# Antibody Fv design against PRTRC system protein C

The target is PRTRC system protein C from Comamonadaceae.

Target sequence, possibly a single domain: MALIAKTISRTFKFNGMTLADPSPEMDMETVKRFYANQYPELLNSVVEGPVTKGTVSTYTFIRAVGAKG

Starting Fv, numbered sequentially along each chain: VH: QVQLVQSGAEVKKPGSSVKVSCKASGGSSSYYLISWVRQAPGQGLEWMGGIISTIGMTNYAQKFQGRVTITADESTSTAYMELSSLRSEDTAVYYCARARLGKKGFSMDVWGKGTTVTVSS VL: QSVLTQPPSVSAAPGQKVTISCSGSSSNNGHPEFSWYQQLPGTAPKLLIYDNNKRPSGIPDRFSGSKSGTSATLGITGLQTGDEADYYCGTDDYINAMIPVFGGGTKLTVL

In silico complex, binder last:
């Protein structure tokens, strides 16, 4: 049974770094803004993914082409 | 249920530093942010910064960037806030508070009793 | 300027109802959720309302919260002399970065 006891966790990538999930209940835009205090360039990024392998879904923040502060 | 126990009152001279501790007891959560909020006499609440202790991530208010350092010792469940280059305007009560992280933000659901820091020449 | 504006004071007699307003700007209210805190004289703040209208365990239902657009309202019914305190609204600057923002506080006097 593929779904029995399966728990999907989230992880985030930005600029080669792996960022932990601040809270599983946070939506994607909120996670982005949570980290934006430390990484202000995230305010001009888009979220790609998820790419799911096993029980881990990976979301990637990518700087938007042509975005200006 | 979580309790936050803060270190005792401090009297400091201008130009020095202060380090306040905040020990969490009675529970744990890997998703909680420990925040520092100060209140000058007769004034309102001012957020300074915070740390998610389990991952060591810090966020600082722009006003305090460069003067405040927030750290945590996970083995003792204790967060620390150090404020440097003290001025008389830094005289305040310094609270630590646990932030509950929800879908679209956070709220300060547990507060320490506060640590009075007096900066006088 | 991103600020949360509260009246400096309100008053009412025991048993009556009061409301305390909290007005934000669009940058303060990019995130739709408000919280409210009670600070009794000489004590730390205590959470009264989270997620606009939810009460933590132990907070009586005579405390209520609501949101309308960029503004929030705290309601207190059946006023008691023990309700004399400073009341703060809070939110986060969701549009820019998640930064807690507090209102300036409202002093409630029960006469």
């Amino acid at each position: 049974m593929a779904l029995i006891a399966k728990t999907i966790s989230r992880t985030f990538k930005f600029n080669g770094m792996t960022l932990a999930d601040p809270s599983p209940e946070m939506d994607m835009e909120t996670v982005k803004r949570f980290y934006a205090n430390q990484y202000p360039e995230l305010l001009n990024s888009v979220v790609e993914g998820p790419v799911t392998k096993g029980t881990v879904s990976t979301y990637t923040f990518i700087r938007a082409v042509g975005a200006k502060g | 249920q979580v309790q936050l126990v803060q270190s005792g009152a401090e009297v400091k001279k201008p130009g020095s530093s202060v380090k306040v501790s905040c020990k969490a007891s009675g529970g744990s959560s890997s998703y909680y942010l420990i925040s520092w909020v100060r209140q000058a006499p007769g004034q309102g609440l001012e957020w300074m910064g915070g740390i998610i202790s389990t991952i060591g991530m810090t966020n600082y208010a722009q006003k305090f960037q460069g003067r405040v350092t927030i750290t945590a010792d996970e083995s003792t469940s204790t967060a620390y806030m150090e404020l440097s280059s003290l001025r008389s305007e830094d005289t305040a009560v310094y609270y630590c508070a646990r932030a509950r992280l929800g879908k679209k933000g956070f709220s300060m659901d547990v507060w320490g009793k506060g640590t009075t820091v007096t900066v006088s020449s | 300027q991103s600020v949360l504006t509260q009246p400096p004071s309100v008053s009412a007699a025991p048993g009556q109802k009061v409301t305390i307003s909290c007005s934000g700007s669009s940058s303060n209210n990019g995130h739709p959720e408000f919280s409210w805190y009670q600070q009794l004289p000489g004590t730390a703040p205590k959470l009264l309302i989270y997620d606009n209208n939810k009460r933590p365990s132990g907070i009586p239902d005579r405390f209520s919260g609501s949101k309308s657009g960029t503004s929030a309202t705290l309601g207190i019914t059946g006023l008691q002399t023990g309700d004399e305190a400073d009341y703060y609204c809070g939110t986060d600057d969701y549009i820019n970065a998640m930064i807690p923002v507090f209102g300036g506080g409202t002093k409630l006097t029960v006469l």

However plausible they look, the structures and binding effects described here are computed predictions, not measurements.

Mutant 1. On the matter of VH Ile52→Leu/VH Gly102→Leu/VL Met98→Leu, predicted binding improves greatly. The starting Fv cannot be placed reliably on the target, but this mutant can. VH Leu52, in CDR-H2, rests against target Pro22 and Phe34. VL Leu98, in CDR-L3, lies against target Thr30, Arg33 and Phe34, and its backbone hydrogen-bonds to that of Arg33. VH Leu102, in CDR-H3, only grazes target Glu25 and Met26. A hydrophobic fit around Phe34 probably helps, though no single change can be credited. This becomes the baseline.

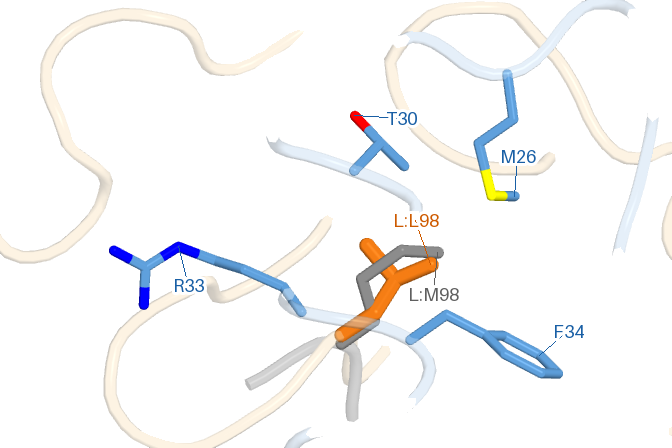
VL Met98→Leu, with the old side chain in gray, the new one in orange, and target Met26, Thr30, Arg33 and Phe34 in blue. Throughout, dashed lines are the polar contacts of just the one model drawn; some don't hold up in repeat predictions, and the text doesn't count them.

Mutant 2. Here's what VH Leu101→Met/VH Leu102→Phe does to this binder: it lowers predicted affinity. In CDR-H3, Met101 keeps the leucine's contacts with target Ser23 and Met26 but loses Pro22. VH Phe102 skims target Glu25 and Met26 as before, so the larger ring appears to add no useful packing. The baseline stays.

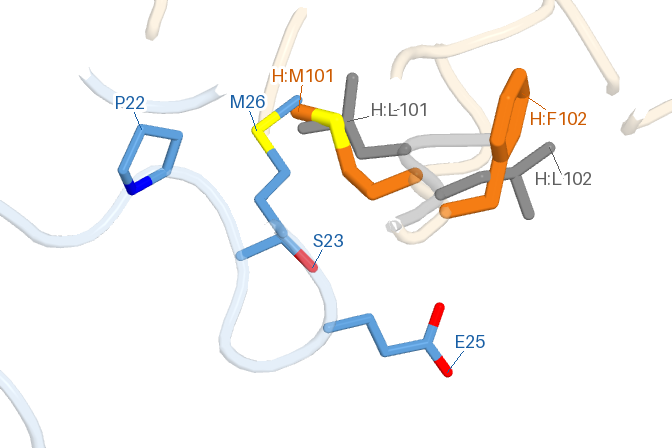
VH Leu101→Met/VH Leu102→Phe beside target Pro22, Ser23, Glu25 and Met26.

Mutant 3. Change: VH Thr58→Gln/VH Lys103→Val. Predicted effect on the binder's hold on the target: looser. VH Thr58 only brushes target Asn37 and Gln38, whereas Gln58 bonds to Gln38 through its own backbone. VH Val103 retains the lysine's packing against target Asp27 and its backbone hydrogen bonds to Asp27 and Thr30. These contacts do not explain the loss, although removing a positive charge beside Asp27 may contribute. Neither change is kept.

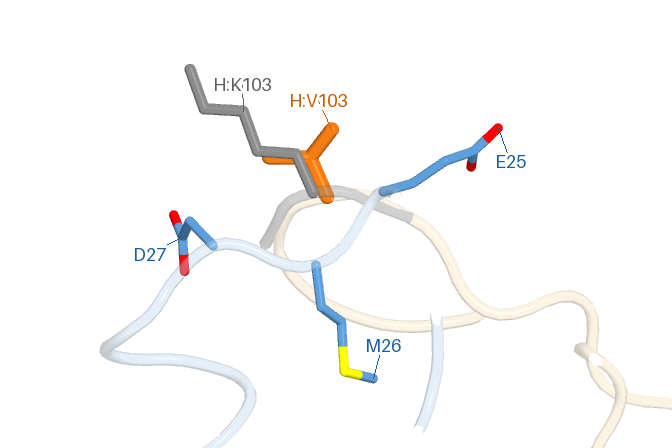
VH Lys103→Val beside target Glu25, Met26 and Asp27.

Mutant 4. For VH Leu101→Met/VL Asn96→Gly, the predicted verdict is a gain. This time VH Met101 keeps target Pro22, Ser23 and Met26 and also reaches Phe34, as does VH Phe106. VL Asn96 has only glancing contact with target Ala36 and Leu43, while the Gly96 backbone hydrogen-bonds to target Arg33. Glycine's flexibility may let the loop make that bond, but its contribution is not isolated. Both changes enter the baseline.

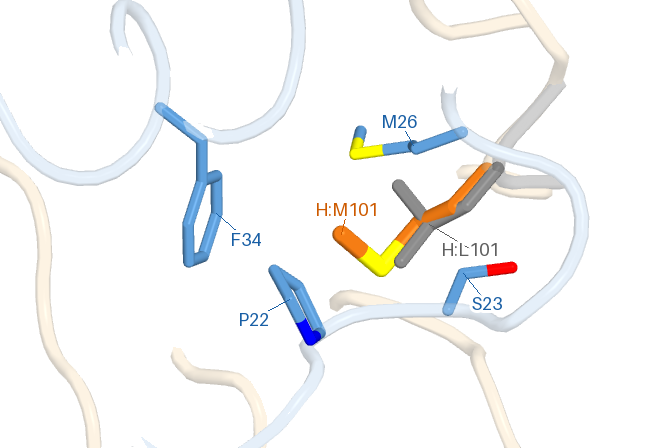
VH Leu101→Met with target Pro22, Ser23, Met26 and Phe34.

Mutant 5. On the matter of VH Arg100→Glu/VL Tyr94→Trp, predicted binding suffers badly. VH Glu100 loses the arginine's salt bridge to target Glu25 and may repel that residue. VL Tyr94 lies against target Glu29, Thr30 and Arg33 and hydrogen-bonds to the last two, but Trp94, perhaps too bulky, merely grazes Arg33. VH Asn59 and Phe106 also lose contacts with target Phe34, and VH Met101 with target Pro22. New links from VL Asp92 and Asp93 to target Arg33, and from VL Ile99 to target Asn37, do not compensate. The baseline stays.

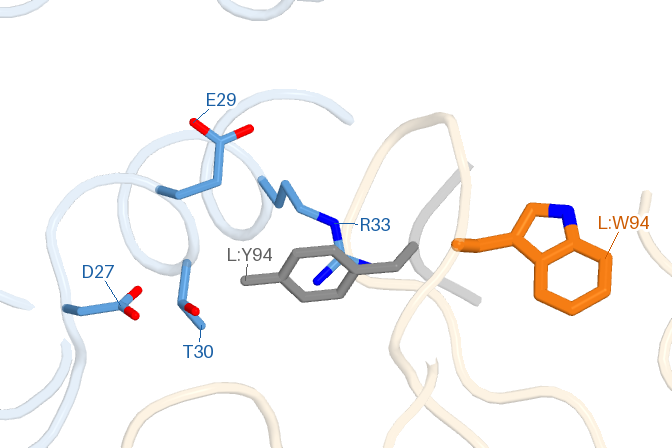
VL Tyr94→Trp with target Asp27, Glu29, Thr30 and Arg33.

Mutant 6. Here's what VH Ile55→Leu/VH Phe106→Leu does to this binder: it leaves predicted affinity about the same. Either isomer at VH 55 sits against target Ala20. VH Phe106 covers target Met26 and Phe34, whereas the smaller leucine hardly reaches Met26, and VH Met101 also slips off Phe34. These CDR-H3 contacts with Phe34 therefore seem dispensable. The changes are not carried forward.

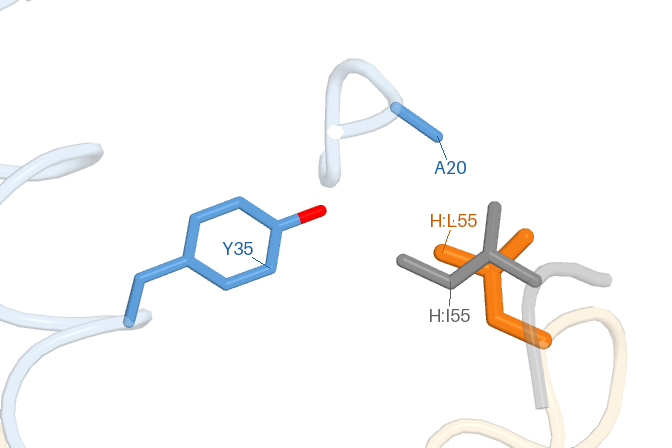
VH Ile55→Leu near target Ala20 and Tyr35.

Mutant 7. Change: VH Leu52→Gln/VH Met101→Ile. Modelled hold on the target: looser. VH Gln52 still meets target Phe34 but trades packing against target Pro22 for a hydrogen bond to its backbone. VH Ile101 keeps target Ser23 and Met26 while losing Pro22 and Phe34. Farther away, VL Tyr94 loses target Glu29 and its bond to the Thr30 backbone, and VL Ile95 its bond to target Arg33. Poorer hydrophobic cover of Pro22 is a plausible cause, echoing mutant 2. The baseline stays.

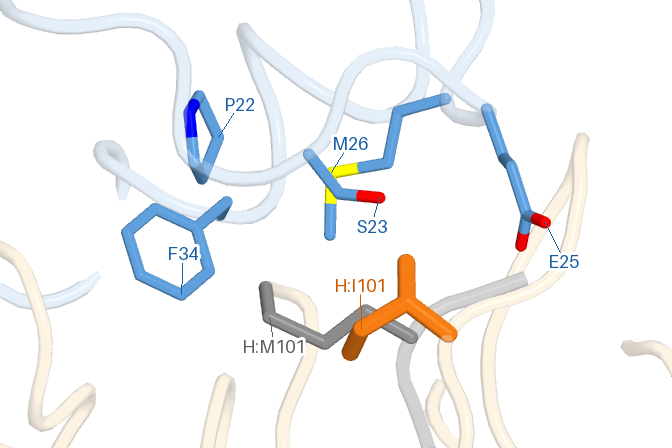
VH Met101→Ile with target Pro22, Ser23, Glu25, Met26 and Phe34.

Mutant 8. For VL Tyr94→Ser/VL Ala97→Phe/VL Leu98→Trp, the predicted verdict is a large loss. No reliable binding pose remains, so the new contacts are unknown. In the baseline these CDR-L3 residues line the target helix: Tyr94 at Glu29, Thr30 and Arg33, Ala97 at Ala36 and Asn37, and Leu98 at Thr30, Arg33 and Phe34. Removing one ring and crowding in two large side chains likely spoils that fit. All three changes are dropped.

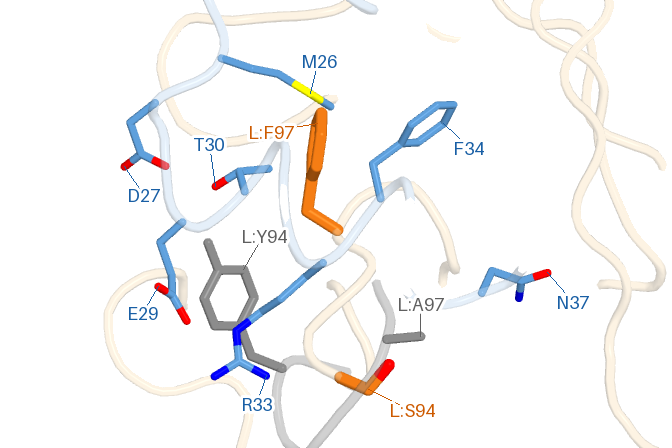
VL Ala97→Phe/VL Tyr94→Ser laid onto the baseline pose, with target residues including Glu29, Thr30, Arg33 and Asn37.

Mutant 9. On the matter of VH Tyr31→Phe/VH Thr58→Ala, predicted binding is essentially unaffected. In CDR-H1, Phe31 gives up the tyrosine's contacts with target Ser23 and Pro24. VH Ala58 keeps the hydrogen bond to target Gln38 that Thr58 makes in this baseline, as suits a bond made by the backbone. The salt bridge from VH Arg100 to target Glu25 disappears, as do the contacts of VH Met101 and Phe106 with target Phe34, suggesting that none is essential. The baseline stays.

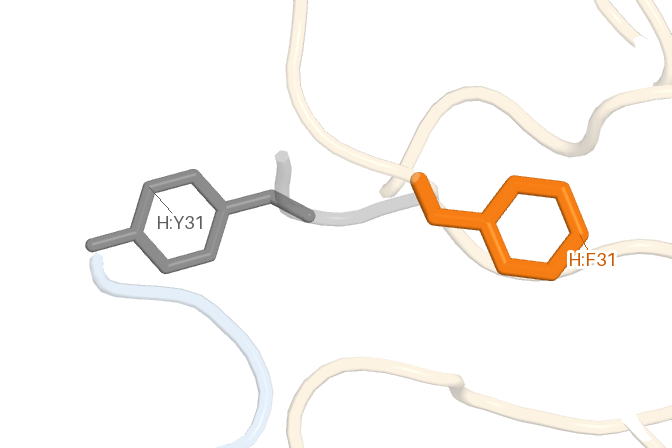
VH Tyr31→Phe, with the old binder laid onto the new pose and no target residue close enough to draw.

Mutant 10. Here's what VL Ala97→Ser/VL Leu98→Ser does to this binder: it sharply lowers predicted affinity. The Fv again has no dependable placement. Small polar side chains replace the methyl group against target Ala36 and Asn37 and the leucine against target Thr30, Arg33 and Phe34. Taken with mutant 8, this suggests that the patch needs nonpolar groups of closely matched size. Neither change is kept.

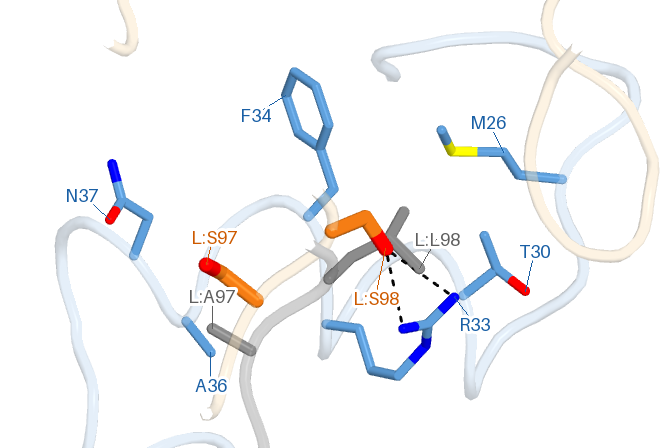
VL Ala97→Ser/VL Leu98→Ser with target Met26, Thr30, Arg33, Phe34, Ala36 and Asn37.

Mutant 11. Change: VH Thr54→Arg/VH Met57→Ile. Predicted hold on the target: tighter. In CDR-H2, Thr54 has no lasting contact, but the long arginine hydrogen-bonds to the backbone of target Asp21 and Pro22. VH Ile57 sits against target Phe34, Tyr35 and Gln38, as methionine does. VH Ile55 gains target Pro22, while VH Tyr31 loses target Ser23 and Pro24 and VH Arg100 loses its salt bridge. The new hydrogen bonds may explain the gain, but the two changes are not tested apart. Both enter the baseline.

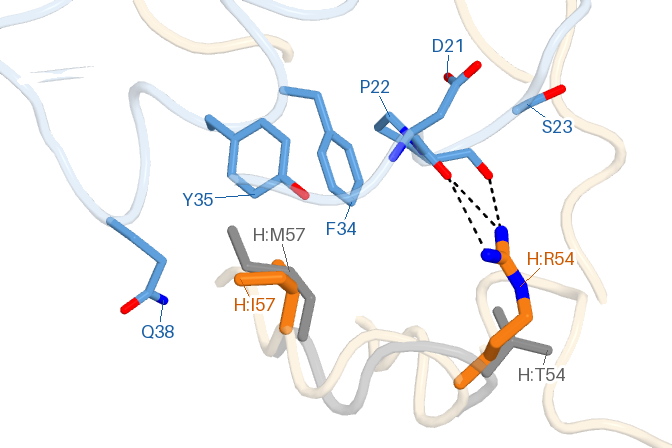
VH Thr54→Arg/VH Met57→Ile with target Asp21, Pro22, Ser23, Phe34, Tyr35 and Gln38.

Mutant 12. For VH Met101→Pro/VH Leu102→Arg, the predicted verdict is neutral. VH Pro101 keeps target Ser23 but loses Pro22 and Met26, and VH Arg102 stays at the fringe of target Glu25 and Met26, like leucine. The contacts do not explain why the lost packing costs so little, which cautions against blaming VH 101 alone for mutants 2 and 7. The baseline stays.

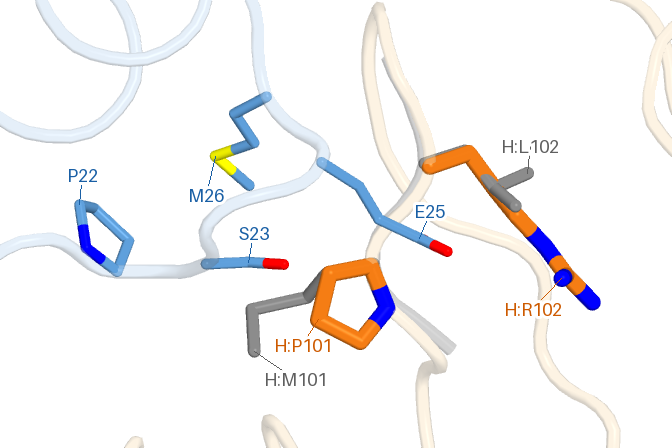
VH Met101→Pro/VH Leu102→Arg beside target Pro22, Ser23, Glu25 and Met26.

Mutant 13. On the matter of VL His31→Tyr/VL Tyr94→Phe, predicted binding hardly moves. Neither residue at VL 31, in CDR-L1, engages the target steadily. VL Phe94 loses the tyrosine's hydrogen bonds to target Thr30, but still lies against target Glu29, Thr30 and Arg33 and keeps its backbone bond to Arg33. The ring thus seems to matter more than the hydroxyl. The changes are not carried forward.

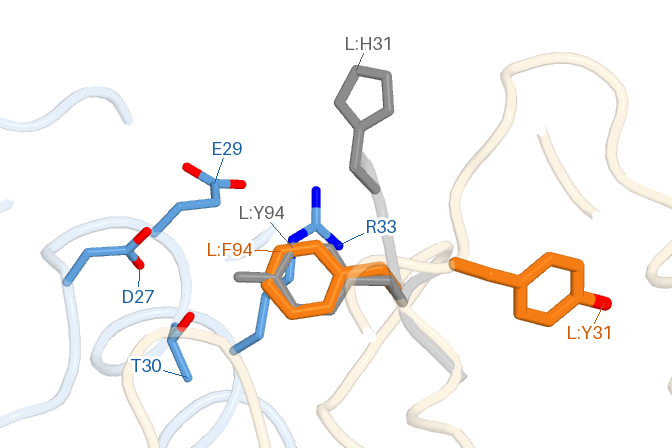
VL His31→Tyr/VL Tyr94→Phe with target Asp27, Glu29, Thr30 and Arg33.

Mutant 14. Here's what VH Lys104→Arg/VL Ile95→Ser does to this binder: it keeps predicted affinity roughly unchanged. VH Arg104 preserves the salt bridge to target Asp27, so either positive side chain appears to serve. VL Ser95 loses the isoleucine's backbone bond to target Arg33 and only brushes that residue, at no evident net cost. The baseline stays.

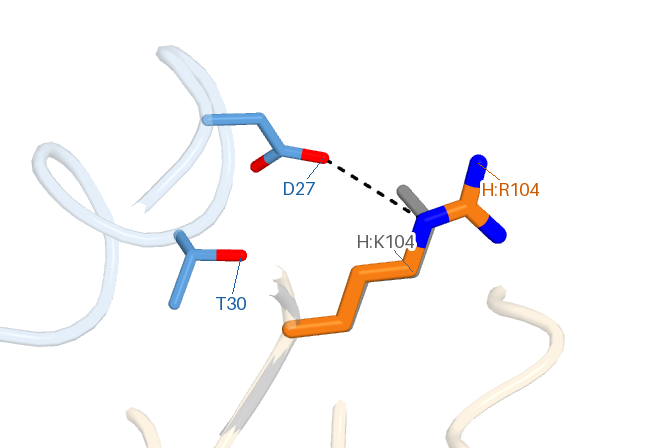
VH Lys104→Arg near target Asp27 and Thr30.

Mutant 15. Change: VH Asn59→Thr/VL Gly96→Val. Expected hold on the target: looser. VH Thr59 still meets target Asn37 but lacks the asparagine's hydrogen bond to the target Phe34 backbone. VL Val96 loses the backbone bond to target Arg33 and skims target Ala36 and Leu43, much like the original asparagine. VL Tyr94 also stops packing against target Thr30. Either missing bond could contribute to the loss, and neither change is kept.

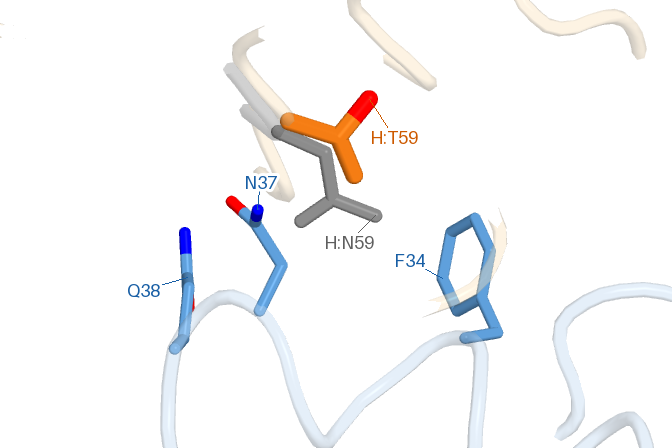
VH Asn59→Thr with target Phe34, Asn37 and Gln38.

The best design is mutant 11, which also carries the changes of mutants 1 and 4 and is predicted to bind far better than the starting Fv.

Final sequence: VH: QVQLVQSGAEVKKPGSSVKVSCKASGGSSSYYLISWVRQAPGQGLEWMGGILSRIGITNYAQKFQGRVTITADESTSTAYMELSSLRSEDTAVYYCARARMLKKGFSMDVWGKGTTVTVSS VL: QSVLTQPPSVSAAPGQKVTISCSGSSSNNGHPEFSWYQQLPGTAPKLLIYDNNKRPSGIPDRFSGSKSGTSATLGITGLQTGDEADYYCGTDDYIGALIPVFGGGTKLTVL

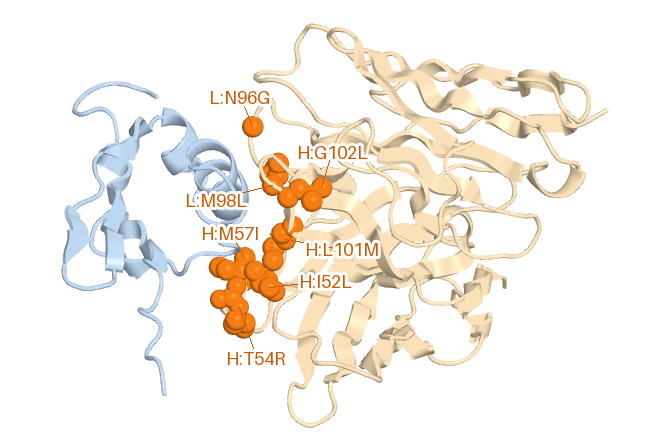
The whole final complex, with the target in pale blue, the binder in pale orange and the side chains that differ from the start as orange spheres.

The predictions favor a binder that covers the target's Ala20–Asp27 loop and Glu29–Gln38 helix with CDR-H2, CDR-H3 and CDR-L3. Because changes are always made in groups, preferences at single positions are inferences. Aliphatic side chains at VH Leu52, Ile55 and Ile57 and at VL Leu98 suit the nonpolar surface around target Pro22 and Phe34. VH Arg54 and Asn59 supply hydrogen bonds to the target backbone, and positive residues at VH 103 and 104 complement target Asp27. Along the helix, the models favor tyrosine or phenylalanine at VL 94, glycine at VL 96 and a small alanine at VL 97, with the loop's backbone bonding to target Arg33.

The predictions disfavor designs with serines or bulky aromatics at VL 97 and 98, tryptophan or serine at VL 94, a polar residue at VH 52, or an acidic one at VH 100. They leave more freedom at VH 31, 101, 102 and 106 and at VL 31 and 95.